Side-chain recognition in a nanobody designed against the repressor Rex

The target was Rex, a bacterial redox-sensing transcriptional repressor. Its site combined helices and loops, with nonpolar side chains set among many charged ones. All structures and binding effects described here were predicted by computation, and none was observed in an experiment.

Target sequence: MVLRTATKIRRPRRSTRKTEQIPTPAIRRLSLYLRQLEVVLGSERRTVSSRQLGEALGLSDAQVRKDLAYFGQFGHPGIGYRVDELIQRVRRILGTDKNWNVLLVGAGNLGRALMSYRGFAKKGFHIAAVFDTDRELIGKRVDAAQKLTVQPMEEMAATIVKRSIQLGVLAVPADSAQKVADRMVEAGIRGILNFAPITLRQDVCAMAAVDLSVHLEQLSFQLRGAGA

Starting nanobody, 124 residues: QVQLQESGGGLVQTGGSLRLSCKASGRGFSRYLMAWSRQAPGKQREFVASIIIRTGRTYYSGSVKGRFTVSRDNAKETVYLQMNDLKPEDSAVYYCAARRVIGSRIDGDFYEYWGRGTQVTVSS

Residues are numbered sequentially along each chain, not by an antibody scheme. In the starting model, the binder's CDR2 loop lay against the target helix bearing Arg35, Glu38, Val39 and Gly42. CDR1 touched target Leu41 and Gly42, while CDR3 reached target Leu41, Glu44, Arg46, Ile87 and Gln88. Each step modified the running best, initially the starting design, and was compared with it.

1. The replacements S104L and R105T, both in CDR3, greatly lowered predicted affinity and were discarded. Binder Ser104 had only grazed target Asp84, while binder Arg105 had hydrogen-bonded through its backbone to target Arg46. The variant could not be placed reliably on the target, so its contacts were unknown. A change in loop shape was possible, but neither replacement could be singled out.

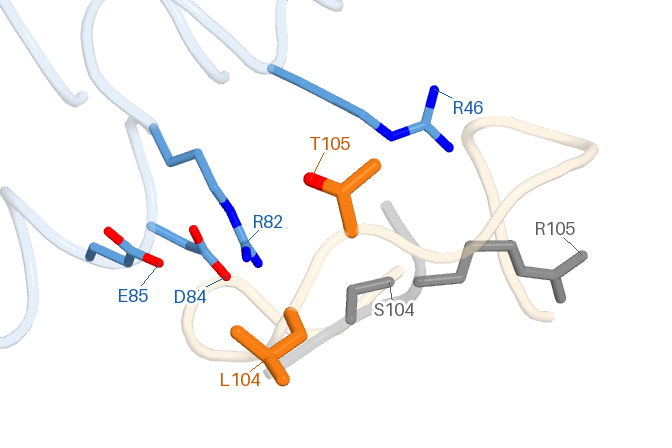
S104L and R105T laid onto the earlier pose, with old side chains gray, new ones orange, and target Arg46, Arg82, Asp84 and Glu85 blue. Each close-up shows one of several predicted models, with close polar atoms joined by dashes; the description keeps to bonds found in a majority of the models.

2. For R57Y, in CDR2, predicted binding was lower, and arginine was retained. Binder Arg57 had formed a salt bridge with target Glu38 and rested against Arg35, Glu38 and Val39. Tyrosine kept only the packing against Glu38, and binder Thr55 lost its own packing there. The salt bridge and broader contact apparently outweighed any repulsion between the arginine and target Arg35.

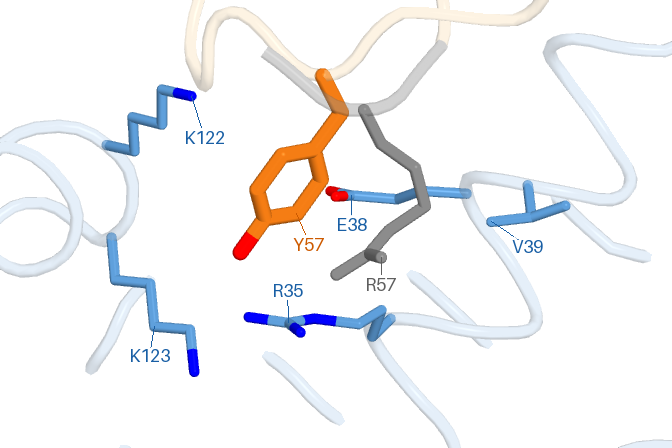
R57Y beside target Arg35, Glu38, Val39, Lys122 and Lys123.

3. The binder was modified through V101I, in CDR3, and its computed affinity fell steeply. Isoleucine met target Leu41 and Ile87 as valine had, but binder Ile102 lost contact with Ile87, and binder Thr55 lost its hydrogen bond and packing with target Glu38. The extra methylene group may have displaced its neighbours in an already close fit. Valine stayed.

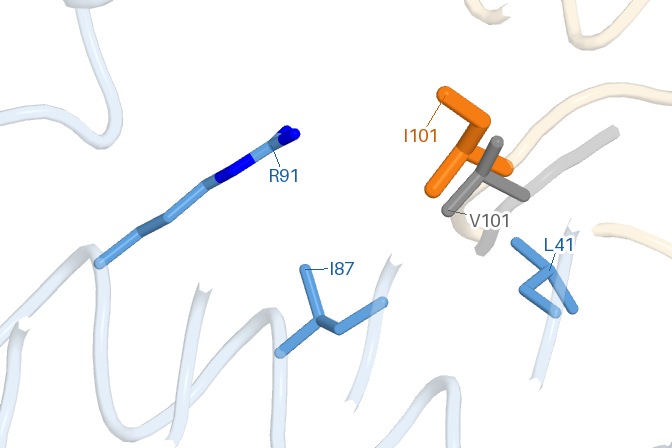
V101I with target Leu41, Ile87 and Arg91.

4. R99Y, in CDR3, rendered the binder much less potent in predicted binding and was dropped. Binder Arg99 had stood near target Arg46, a pairing of like charges that tyrosine would have removed. Yet no dependable arrangement of the complex emerged. The contacts did not explain this loss.

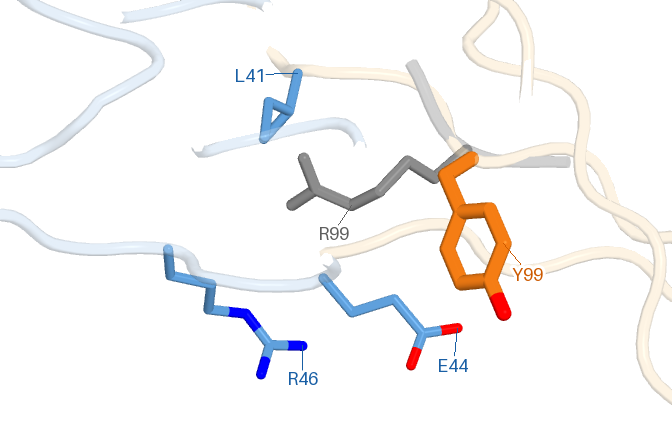
R99Y on the earlier pose, near target Leu41, Glu44 and Arg46.

5. Under L33K, in CDR1, modelled affinity went down sharply, and the running best stood. Binder Leu33 had lain against target Leu41 and Gly42, whereas the lysine variant had no well-defined position. A charged amine is costly to strip of water, and this nonpolar patch probably offered little in return.

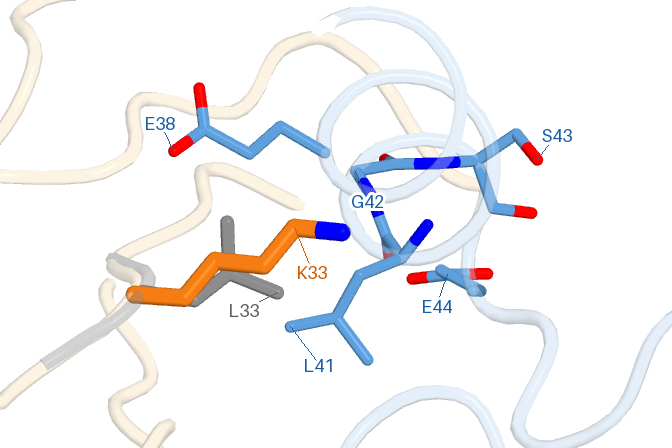
L33K on the earlier pose, with target Glu38 and Leu41 through Glu44.

6. The effect of Y111Q, in CDR3, was a large drop in predicted affinity, so tyrosine was kept. Binder Tyr111 had both hydrogen-bonded to target Glu44 and packed against it. The variant's placement was too uncertain to assign contacts. Glutamine can also form hydrogen bonds, which suggested that the reach or flat surface of the ring mattered.

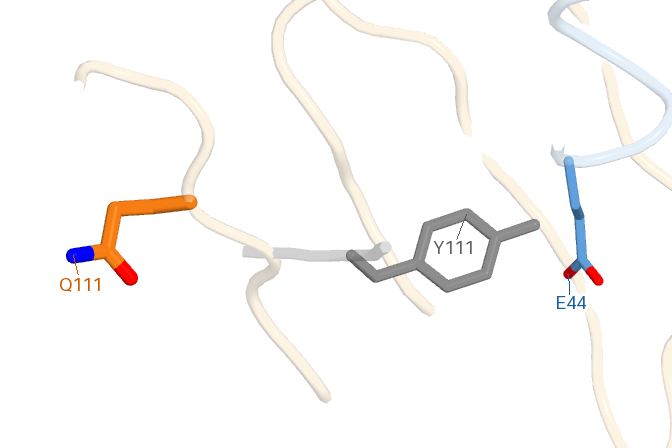
Y111Q on the earlier pose, beside target Glu44.

7. For G108R, in CDR3, computed binding was far lower, and the replacement was rejected. Binder Gly108 had belonged to a stretch of backbone that hydrogen-bonded to target Arg46. With arginine, the complex could not be modelled with confidence. Glycine permits close approaches and unusual backbone angles, so added bulk, restricted geometry or positive charge near Arg46 could each have been responsible.

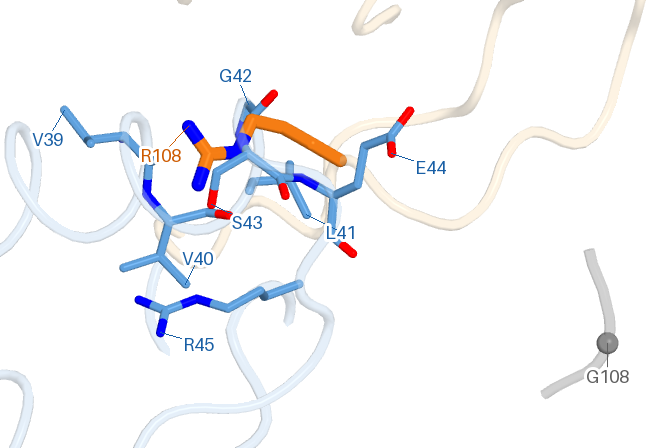
G108R on the earlier pose, alongside target Val39 through Arg45.

8. When CDR3 was modified through F110L, expected affinity fell heavily, and phenylalanine remained. Binder Phe110 had spanned target Leu41, Glu44 and Arg46, where helix gave way to loop. The leucine variant yielded no trustworthy binding geometry. Nonpolar character alone seemed insufficient, perhaps because a broad ring better covered Leu41 and the hydrocarbon stems of the charged residues.

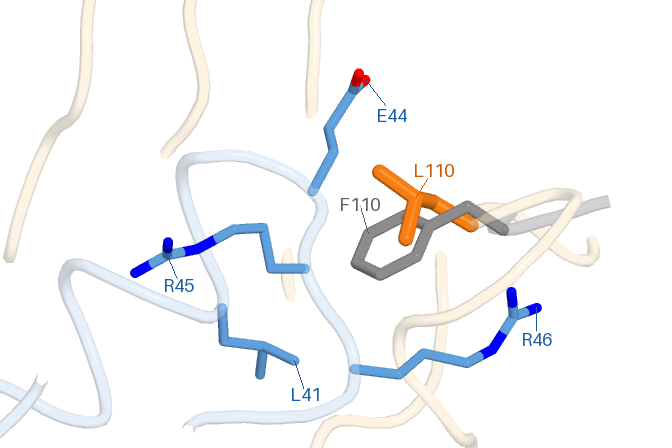
F110L on the earlier pose, among target Leu41, Glu44, Arg45 and Arg46.

9. Y59F, in CDR2, rendered the binder more potent in predicted binding, and the variant became the running best. Binder Tyr59 had contacted target Val39, Gly42 and Ser43; without its hydroxyl, the ring lay against Glu38, Val39 and Gly42. Binder Arg57 gained a hydrogen bond to the backbone of target Arg35, and binder Ile106 reached target Arg82. In exchange, target Gly42 lost its packing with binder Leu33 and its backbone hydrogen bond with binder Ser50, and target Glu38 lost its bond with binder Thr55. The less polar ring presumably sat well enough on the helix to offset these losses.

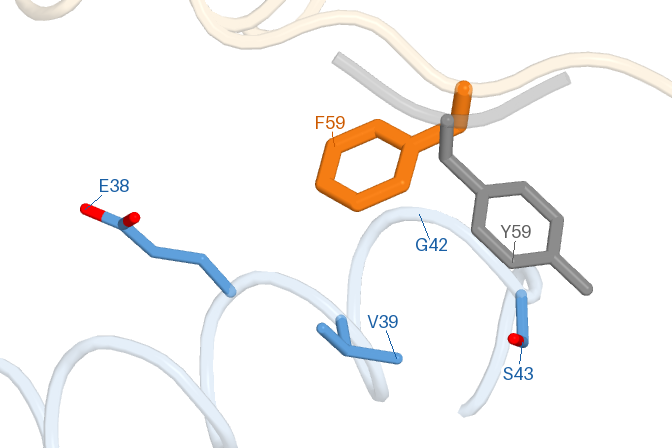
Y59F with target Glu38, Val39, Gly42 and Ser43.

10. Under T55I, in CDR2, predicted affinity held roughly steady, and the replacement was not carried forward. Binder Thr55 by now only brushed target Glu38, while isoleucine packed against both Glu38 and target Lys122. Extra nonpolar contact with these flexible, charged side chains appeared to be worth little.

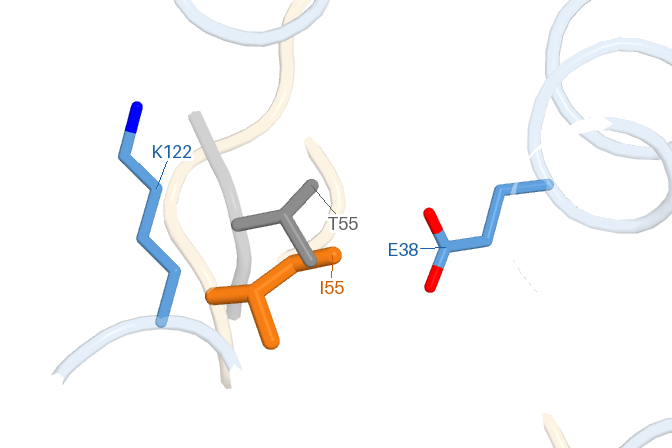
T55I beside target Glu38 and Lys122.

11. Together, G103K and I106Q in CDR3 raised computed affinity, and both entered the running best. Binder Lys103 kept the backbone hydrogen bond that glycine had made to target Asp84. Binder Gln106 preserved the packing of isoleucine against target Arg82 and added a hydrogen bond to Asp84, as did the backbone of binder Ser104. An amide suits such polar surroundings, and fuller bonding to Asp84 was a plausible cause, although neither replacement was tested alone.

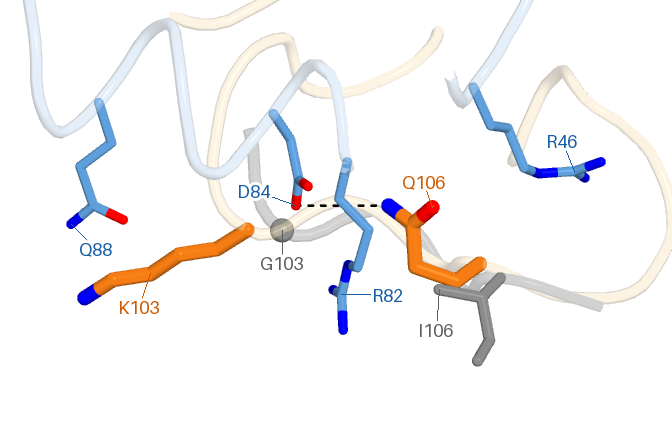
G103K and I106Q with target Arg46, Arg82, Asp84 and Gln88.

12. For F59Y in CDR2 with D109K in CDR3, predicted binding was much lower, and neither was adopted. Binder Tyr59 traded target Glu38 for Ser43, and binder Leu33 and Ser50 regained their contacts with target Gly42. Binder Lys109 kept the backbone bond that aspartate had made to target Arg46, and binder Arg99 gained a salt bridge with target Asp84. Lost were the hydrogen bonds from binder Arg57 to target Arg35 and binder Ser104 to target Asp84, along with the packing of binder Phe110 against target Arg45. Reversing step 9 probably contributed, and positive charge near Arg46 may have added to the cost.

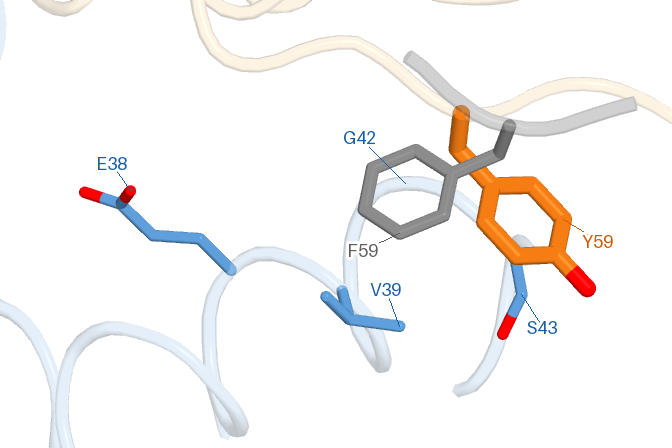
F59Y with target Glu38, Val39, Gly42 and Ser43.

13. CDR3 was modified through I102M and D109L, and modelled affinity fell sharply, leaving the running best unchanged. Binder Ile102 had rested on target Ile87, Gln88 and Arg91, and the backbone of binder Asp109 had bonded to target Arg46. No reliable complex was obtained. Flexible methionine may have fitted the helix less well, or leucine may have removed a useful negative charge; the effects could not be separated.

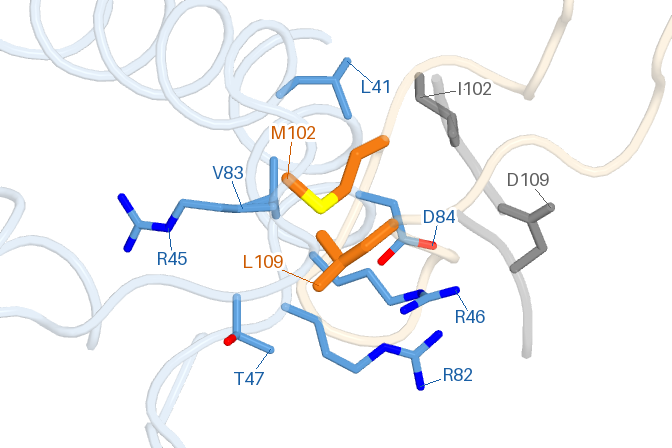
I102M and D109L on the earlier pose, with target residues including Leu41, Arg45, Arg46, Arg82 and Asp84.

14. Q106R, in CDR3, left the binder about equally potent in predicted binding, so glutamine stayed. Binder Arg106 still lay against target Arg82, replaced the hydrogen bond to target Asp84 with salt bridges to Asp84 and Glu85, and bonded through its backbone to target Arg46. However, it brought like charge close to Arg82, and binder Ile102 lost contact with target Ile87. The gains and costs seemingly cancelled.

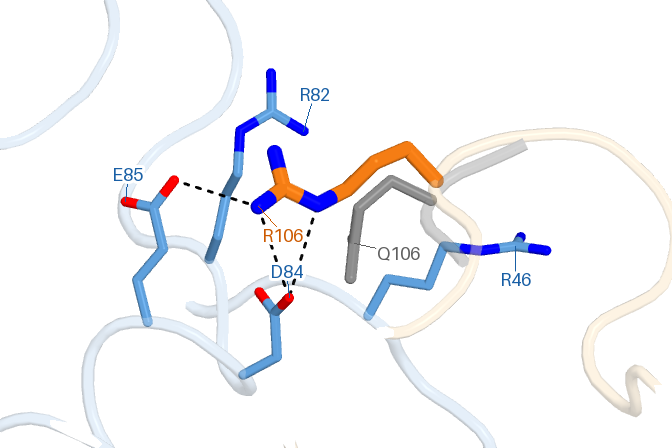
Q106R among target Arg46, Arg82, Asp84 and Glu85.

15. Under Y111K, in CDR3, expected affinity went down steeply, and the replacement was set aside. Lysine might in principle have paired with target Glu44, the partner of binder Tyr111, but the variant found no convincing position. As with glutamine in step 6, a flexible polar chain appeared unable to replace a ring that supplied both packing and a hydrogen bond.

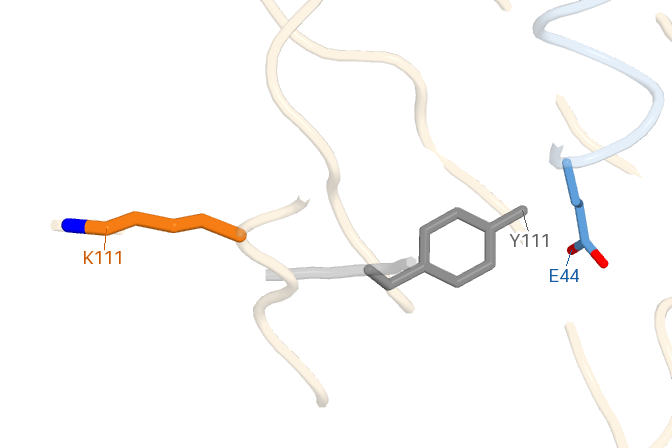
Y111K on the earlier pose, beside target Glu44.

16. The CDR2 replacements I52R and R54L greatly lowered predicted affinity and were not kept. Binder Ile52 had packed against target Glu38, and binder Arg54 had hydrogen-bonded to the backbone of target Thr96 despite the like charge of target Arg91 nearby. New contacts could not be established with confidence. Crowding at position 52 and loss of the bond from position 54 were both possible causes.

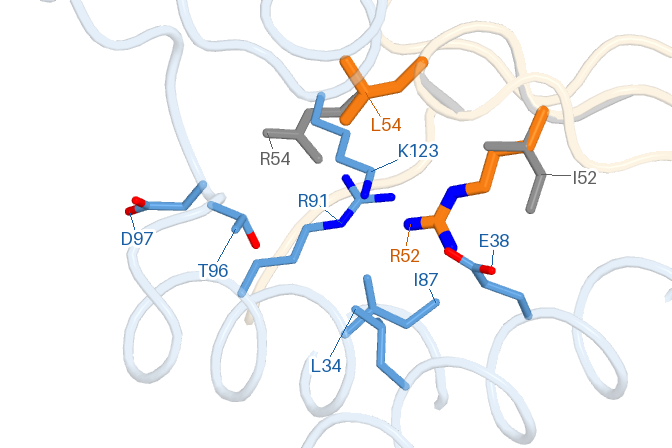
I52R and R54L on the earlier pose, with target residues including Glu38, Arg91, Thr96 and Asp97.

17. For R54I in CDR2 with D109E in CDR3, computed binding was far lower, and both were discarded. The variant's orientation on the target was unresolved. Isoleucine could not reproduce the side-chain bond from binder Arg54 to target Thr96, while glutamate kept the charge of binder Asp109 on a longer chain near target Arg46. The result was consistent with a need for Arg54, but every variant altered at position 109 had also fared badly.

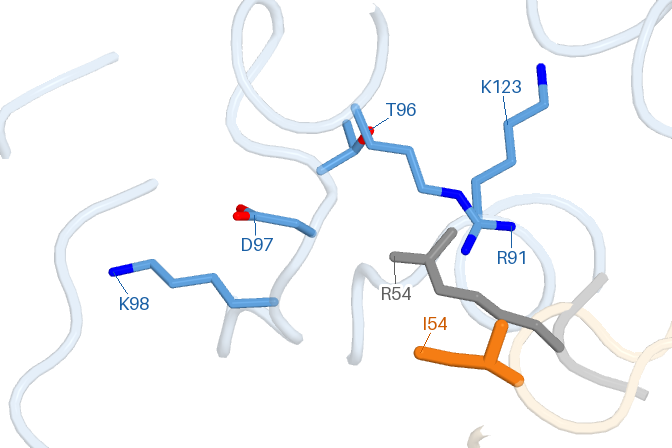
R54I on the earlier pose, near target Arg91, Thr96, Asp97, Lys98 and Lys123.

The best design overall came from step 11 and carried Y59F, G103K and I106Q. It was predicted to bind better than the starting nanobody, and its interface was modelled with moderate confidence.

Final sequence: QVQLQESGGGLVQTGGSLRLSCKASGRGFSRYLMAWSRQAPGKQREFVASIIIRTGRTFYSGSVKGRFTVSRDNAKETVYLQMNDLKPEDSAVYYCAARRVIKSRQDGDFYEYWGRGTQVTVSS

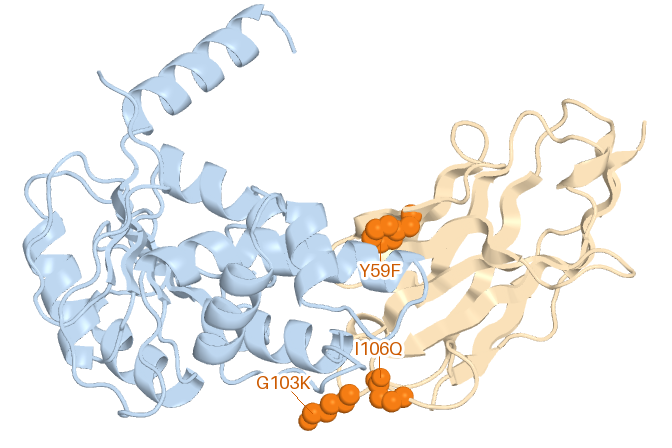
The whole final complex, with the target pale blue, the binder pale orange, and the side chains from Y59F, G103K and I106Q as orange spheres.

Against this site, the predictions favored closely fitted nonpolar side chains at the centre: binder Leu33, Val101 and Phe110 around target Leu41, with binder Ile102 along target Ile87, Gln88 and Arg91. On the helix bearing target Glu38, they preferred phenylalanine at binder position 59 and a salt-bridging arginine at 57. Beside target Glu44 and Arg46, they favored tyrosine at binder position 111 and glycine at 108. Near target Asp84, they rewarded binder Lys103 and Gln106 as a pair, with arginine about as good at 106. Binder Ile52, Arg54, Ile102 and Asp109 seemed worth preserving, though each was changed only in combination.

The changes to avoid, according to the predictions, were positive charge against the Leu41 patch, extra bulk at binder position 101 or 108, and loss of the rings at 110 and 111. Removing an apparent repulsion, as at binder Arg99, or adding contacts, as at positions 55 and 106, was no guarantee of better predicted binding.